Mutating a minibinder against a Dyadobacter DUF86 protein

The binder covered a mostly helical surface of a DUF86 domain-containing protein from Dyadobacter, where nonpolar side chains lay among charged and polar ones. The binder itself had 66 residues and presented two helices joined by a loop.

Target sequence: MKNNLGDPERLAHILEAIENIEMFLQNMDFAEFEISKLHLSATERQLEIIGEATASISSDTKLKFPEIEWQPIKRFRNIIAHEYFGVSTQILWGVVRKELPTLKLQIQNAIDHLNR

Starting binder sequence: MRLTPEEKARAIAEIEAEWDRIFKGWWKFLRDEEGPPGDPEAMRVHREYFAAMDALWARLRAVKAQ

Predicted starting complex, target first:
């Protein structure tokens, strides 16, 4: 099906972005994150990449991996991009710490499945 | 009046648990949300969740400063 031909690449972009966030924030606690414009901006950019790639994943692939929270990830990107919301640093940190670790494992599993 | 270390730890844990509960509710709203991007009702709900979490965060900071 034509609409899923790029999905392995999109999944790889998601995984890479998660790994970038992990690298940016390694050995960092929230107190350090909260005051660092560099790490805040870098993390926000990677979350936007994750959401953009998620939005492009085909319906066929989303149906194969229903455990992945496709919609929250995509919609959170829209929230980061909109100045109206003013997402605070502790909410951003919450997404990174509470949702990304599970997503990473699920994305890796999806990549492995599709590469079989 | 200042809290004992035990009272401080309990207050922190209670605020963090409430923050986590609200965060989970907001994440569920993201999961279940329907309609077009930028729907005004949805935008208001997001802001209500954020205001609640921000208020709890301010309370958390105040307790930690004791």
């Amino acid at each position: 099906m034509k609409n899923n031909l790029g999905d392995p690449e999109r999944l790889a972009h998601i995984l890479e972005a998660i790994e970038n966030i992990e690298m940016f924030l390694q050995n960092m606690d929230f107190a350090e994150f909260e005051i660092s414009k560099l790490h805040l901006s870098a993390t926000e950019r990677q979350l936007e990449i994750i959401g953009e790639a998620t939005a492009s994943i085909s319906s066929d692939t989303k149906l194969k991996f229903p455990e992945i929270e496709w919609q929250p990830i995509k919609r959170f990107r829209n929230i980061i991009a909109h100045e109206y919301f003013g997402v605070s640093t502790q909410i951003l940190w919450g997404v990174v710490r509470k949702e990304l670790p599970t997503l990473k494992l699920q994305i890796q599993n999806a990549i492995d499945h599709l590469n079989r | 009046m200042r809290l004992t270390p035990e009272e401080k730890a309990r207050a922190i844990a209670e605020i963090e648990a409430e923050w986590d509960r609200i965060f989970k509710g907001w994440w569920k709203f993201l999961r279940d949300e329907e309609g077009p991007p930028g729907d005004p009702e949805a935008m208001r709900v997001h802001r209500e969740y954020f205001a609640a979490m921000d208020a709890l965060w301010a309370r958390l900071r105040a307790v930690k400063a004791q």

All structures and binding effects here were computed, and none was tested experimentally. Each candidate was made from, and compared with, the best design so far, called the parent sequence.

The first candidate combined M43V and M53R in the binder's second helix, where M43 touched target Y84 and F85 and M53 touched target I91. It was predicted to bind far more loosely than the parent sequence. No reliable bound arrangement emerged. A charge beside nonpolar I91 may have been costly, but the two mutations were not separated.

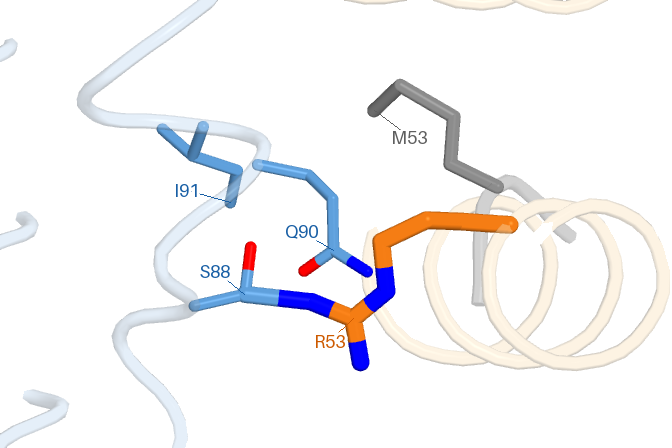
M53R near target S88, Q90 and I91, with the old side chain gray, the new one orange and target residues blue. Here and below, any dashes link polar atoms that lie close in one sampled model; the discussion ignores those that don't recur across predictions.

D54N altered a second-helix aspartate that hydrogen bonded to target S88 and Q90. Benchmarked against the parent sequence, it ranked about equally for predicted binding and was not kept. Asparagine made the same hydrogen bonds, suggesting that the charge was dispensable.

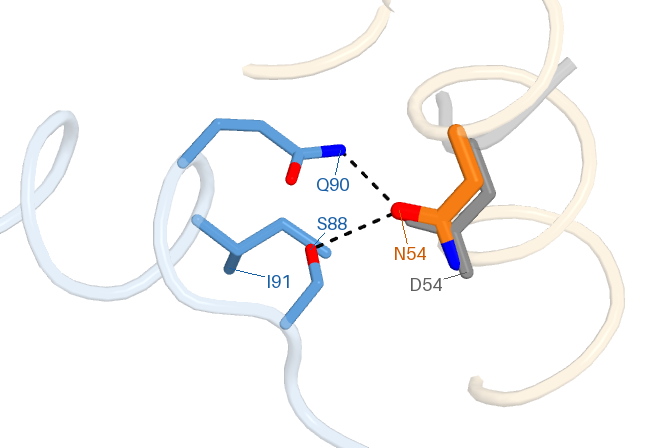
D54N near target S88, Q90 and I91.

Next, D54E was paired with R31E. In the first helix, R31 formed a salt bridge with target E69, touched P72 and hydrogen bonded to Q71 through backbone. The predicted outcome was a decline in binding. Binder E31 lost the salt bridge and put like charges together, while E54 only grazed target Q90. Either could have contributed.

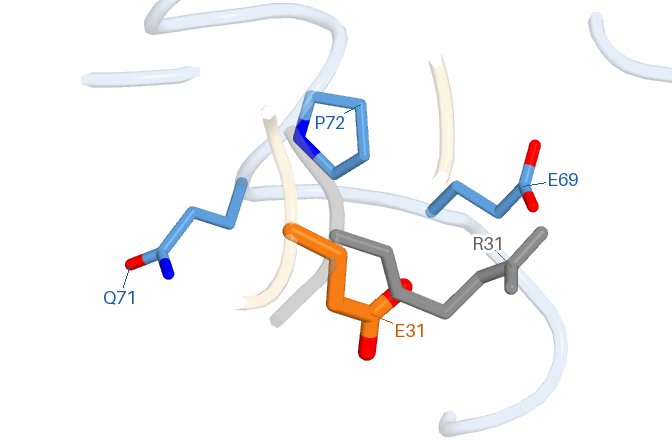
R31E near target E69, Q71 and P72.

L30F and R47L came together. First-helix L30 lay against target P72 and R75, with a backbone hydrogen bond to Q71, while second-helix R47 brushed target Y84. The models pointed to a large loss in affinity. The new leucine met target F85 and the phenylalanine reached F76 and I79, but binder positions 30 and 31 both lost their bonds to Q71. The ring may have displaced the end of the helix.

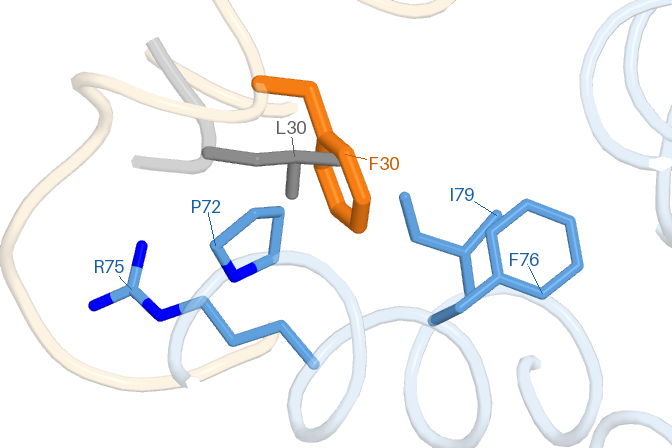
L30F near target P72, R75, F76 and I79.

L30D changed the same leucine alone. Relative to the parent sequence, it greatly weakened the predicted association, and the binder could not be placed with confidence. Aspartate probably suited this partly nonpolar site poorly, even with target R75 nearby.

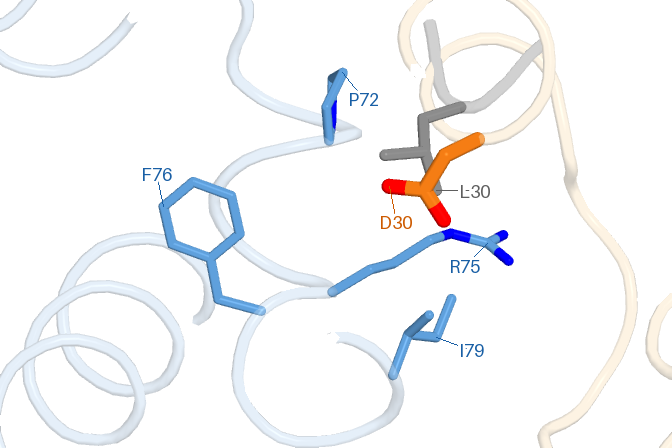
L30D near target P72, R75, F76 and I79.

W27M was combined with G35Q. First-helix W27 rested on target P72, I73 and V95 and hydrogen bonded to E69 and E99, while G35 in the loop skimmed target R75. Predicted binding came out far worse, with no dependable complex. Methionine lacks tryptophan's broad ring and hydrogen-bond donor, although replacing a flexible glycine could also have strained the loop.

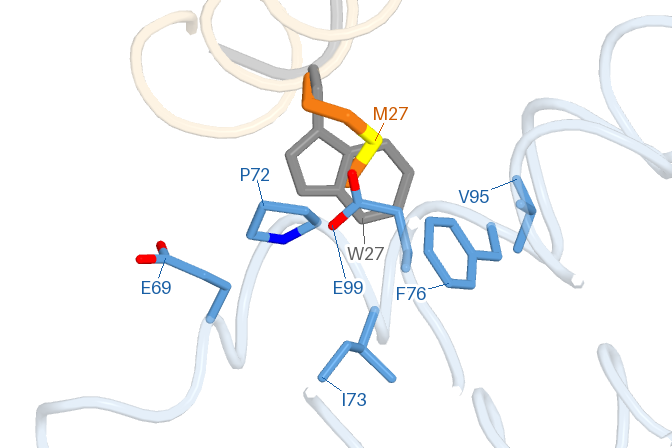
W27M near target E69, P72, I73, F76, V95 and E99.

R47I replaced the arginine at the edge of target Y84. The resulting binder was modeled as about as tight as the parent sequence and was set aside. Isoleucine touched target F85 to no evident benefit. This tolerance hinted that L30F had caused the earlier loss with R47L.

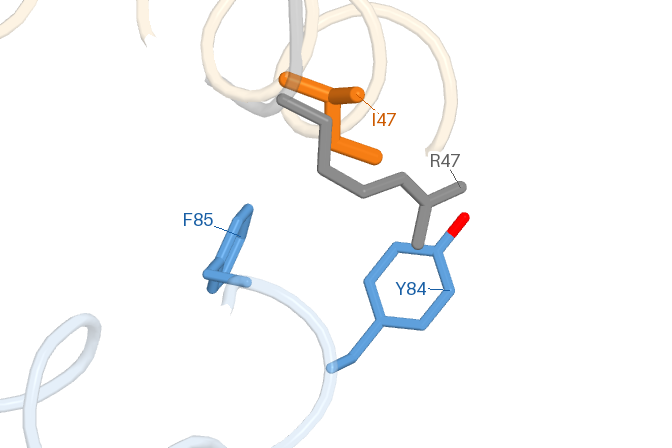
R47I near target Y84 and F85.

F23I came with E33R. First-helix F23 covered target G94, V95, K98 and E99, and loop residue E33 had a salt bridge to target R75 and a backbone bond to Q71. The pair ranked far below the parent sequence for predicted binding, and its placement was uncertain. Loss of the flat ring and repulsion from R75 were both plausible causes.

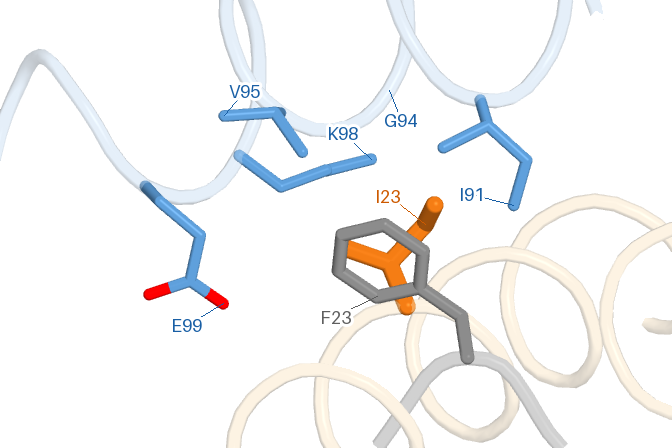
F23I near target I91, G94, V95, K98 and E99.

F23E and D54S then changed that phenylalanine and the aspartate bonded to target S88 and Q90. The computed result was a steep decline in binding, with no trustworthy arrangement. A carboxylate near target V95 and E99 seemed the likelier problem, though serine's share was unknown.

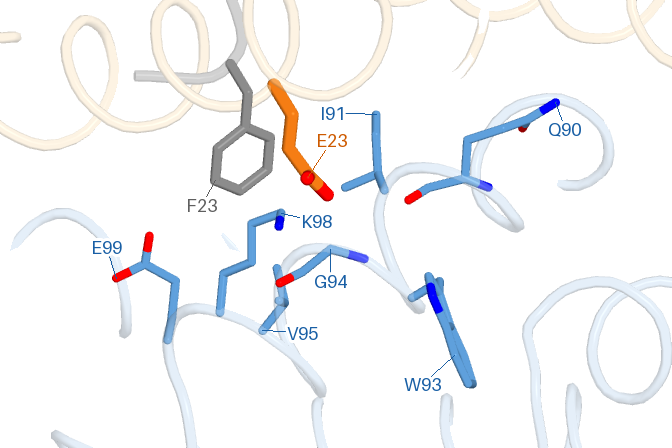
F23E near target Q90, I91, W93, G94, V95, K98 and E99.

H46I replaced a second-helix histidine touching target I79 and F85. The models indicated a gain in affinity, and this became the parent sequence. Isoleucine kept only the I79 contact. Elsewhere, binder W27 reached target F76 and binder R47 reached F85, while M43 lost its contacts. A fully nonpolar side chain probably matched I79 better.

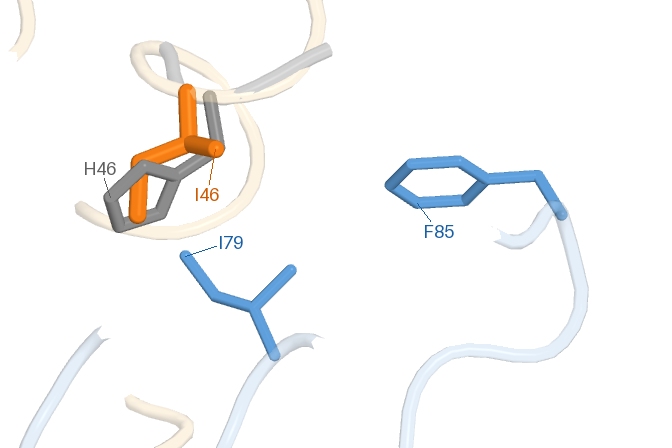
H46I near target I79 and F85.

E33F was paired with F50W. By then E33 touched target R75 and bonded to Q71 through backbone, and second-helix F50 lay on target I79, V87 and I91. The mutations greatly weakened the predicted association. Tryptophan added target E83, but binder positions 30 and 33 traded their backbone bonds to Q71 for bonds to R75. The added bulk at either site may have shifted the binder.

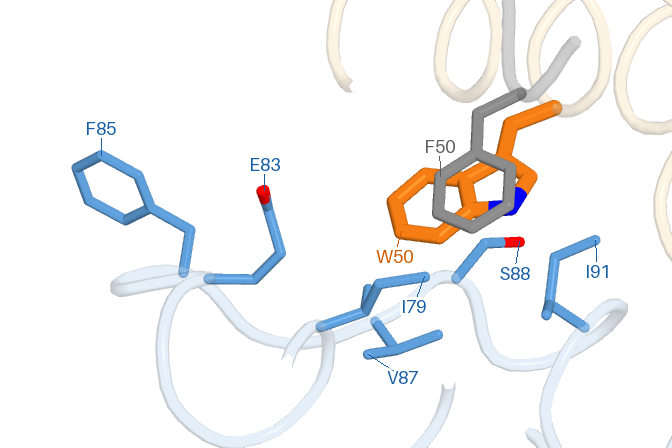
F50W near target I79, E83, F85, V87, S88 and I91.

F23L and E34H altered the ring over target G94 and V95 and a binder loop residue that grazed target R75. Predicted binding was far worse. Histidine remained peripheral, while leucine gained target I91 but lost V95 and E99. Binder W26 also left V95, so poorer coverage of that valine was a plausible explanation.

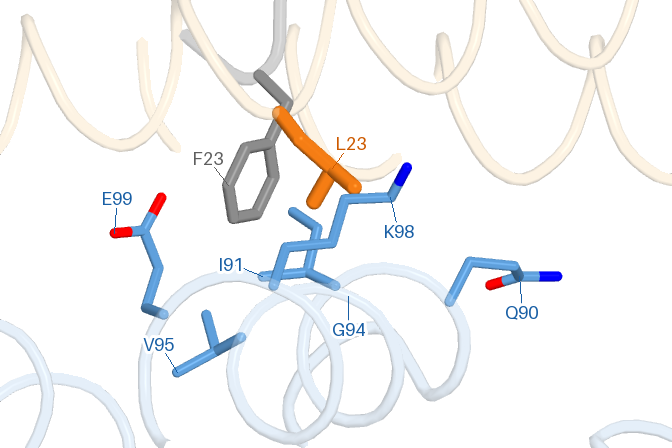
F23L near target Q90, I91, G94, V95, K98 and E99.

L30A and R31E replaced the neighbors that touched target P72 and bonded to Q71, with R31 also pairing with target E69. This candidate was predicted to be a much looser binder, and no convincing complex formed. It probably suffered from reduced nonpolar contact, the reversed charge, or both.

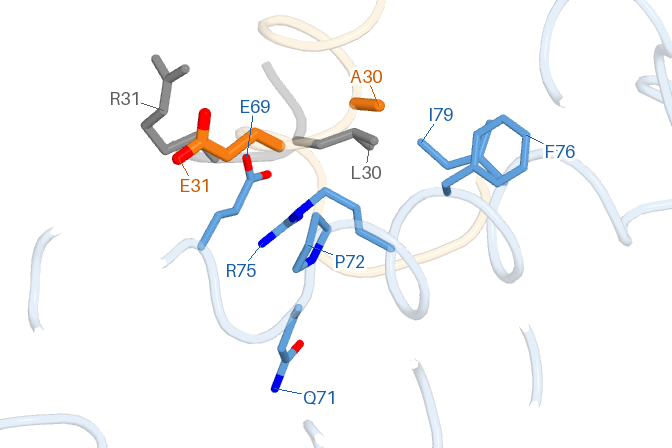
L30A and R31E near target E69, Q71, P72, R75, F76 and I79.

W26F and W57N replaced a tryptophan in each helix. W26 touched target F76, I91 and V95, and W57 touched target F30 and Q90. The pair outranked the parent sequence for predicted binding and was carried forward. Phenylalanine exchanged target V95 for I79, and asparagine hydrogen bonded to target E34 and Q90. A better-fitting ring, a better polar match, or both could explain the gain.

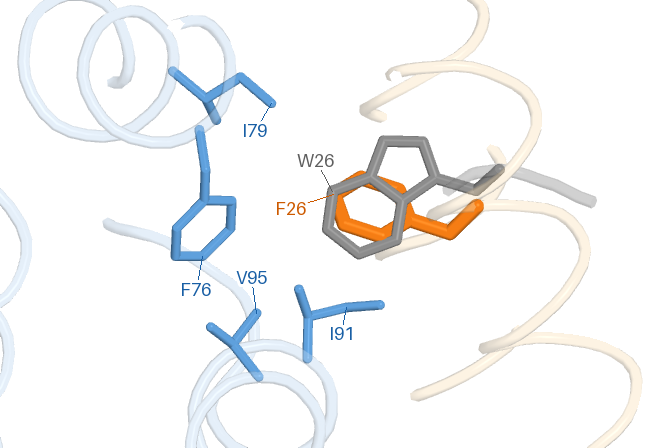
W26F near target F76, I79, I91 and V95.

E34D and D54G shortened two binder residues that now only brushed target R75 and S88, respectively. The predicted outcome was essentially no change, so neither was retained. Aspartate still skimmed R75 and glycine skimmed target Q90, consistent with both positions being marginal.

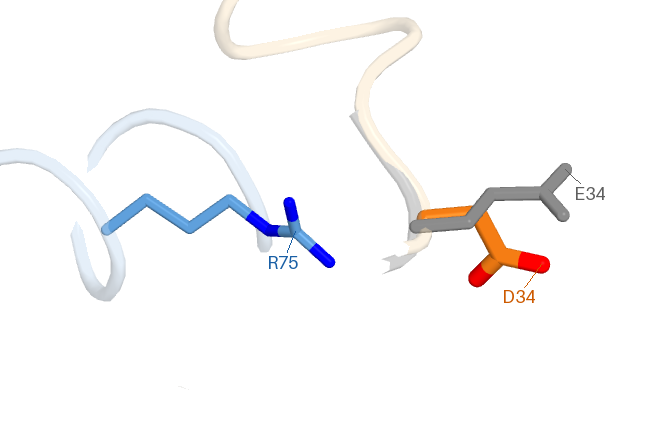
E34D near target R75.

W19I was combined with E33V. First-helix W19 hydrogen bonded to target Q90 and touched G94 and K98, while E33 again had its salt bridge to target R75, plus backbone bonds to Q71 and R75. The models suggested a gain in affinity, making this the parent sequence. Isoleucine touched only Q90, and valine kept the Q71 bond and side-chain contact with R75. Binder F23 gained target I91 and binder P37 gained N78. The binder may have settled more closely, but the contacts did not clearly explain the gain.

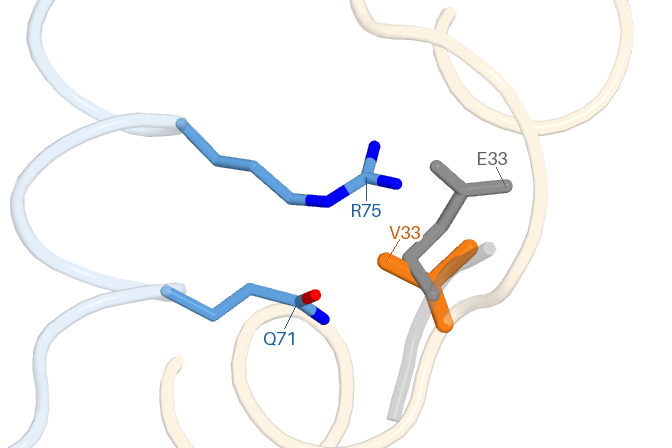
E33V near target Q71 and R75.

D54F put a ring in place of the aspartate grazing target S88. It left the predicted association about the same and was not adopted. Phenylalanine found no lasting target contact, so it apparently had little surface to bury.

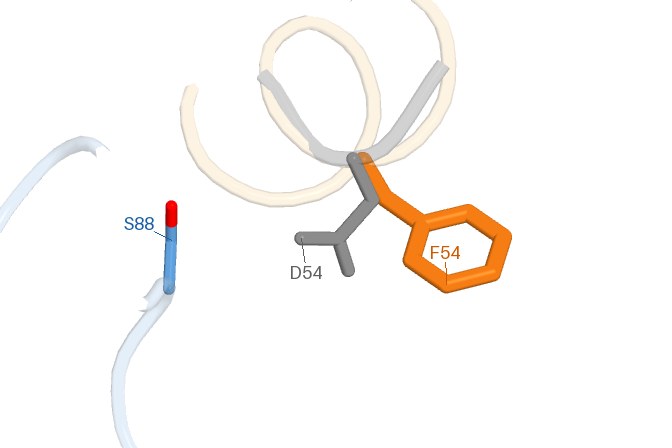
D54F near target S88.

R61M replaced the second-helix arginine that formed a salt bridge with target E34. Predicted binding was roughly equivalent, and the parent sequence stood. Methionine hardly reached E34, suggesting that this outlying charge pair contributed little.

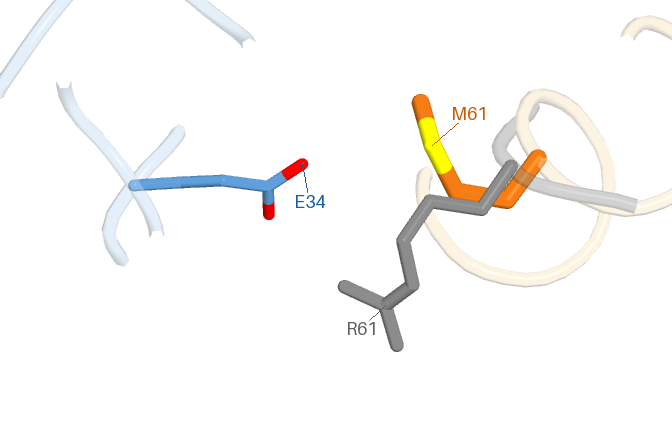
R61M near target E34.

The best design overall carried H46I, W26F, W57N, W19I and E33V. It had a confidently modeled interface and was predicted to bind far better than the starting binder.

Final binder sequence: MRLTPEEKARAIAEIEAEIDRIFKGFWKFLRDVEGPPGDPEAMRVIREYFAAMDALNARLRAVKAQ

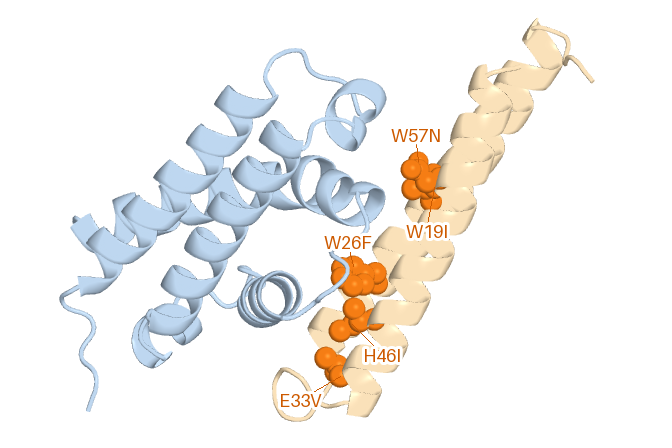
The final complex, with the target pale blue, the binder pale orange and side chains that differ from the start as orange spheres.

For this target, the predictions favored nonpolar side chains of well-matched size at the center. On the first helix, that meant F23 over target G94 and V95, F26 against F76, I79 and I91, W27 bridging nonpolar residues and two glutamates, and L30 against P72. On the second, it meant I46 at target I79, with F50 and M53 at I91. Around this core they favored binder R31 opposite target E69, backbone bonds to Q71, a small polar N57 beside target E34 and Q90, and compact nonpolar residues at 19 and 33. Binder positions 47, 54 and 61 tolerated substitution without a predicted gain.

The predictions argued against aspartate at binder position 30, replacing the rings at 23 and 27, acid at 31, arginine at 33 or 53, and larger aromatics at 30, 33 or 50. Among these positions and the favored replacements, only L30D and H46I were tested alone, so the other preferences remained inferences from paired mutations or modeled contacts.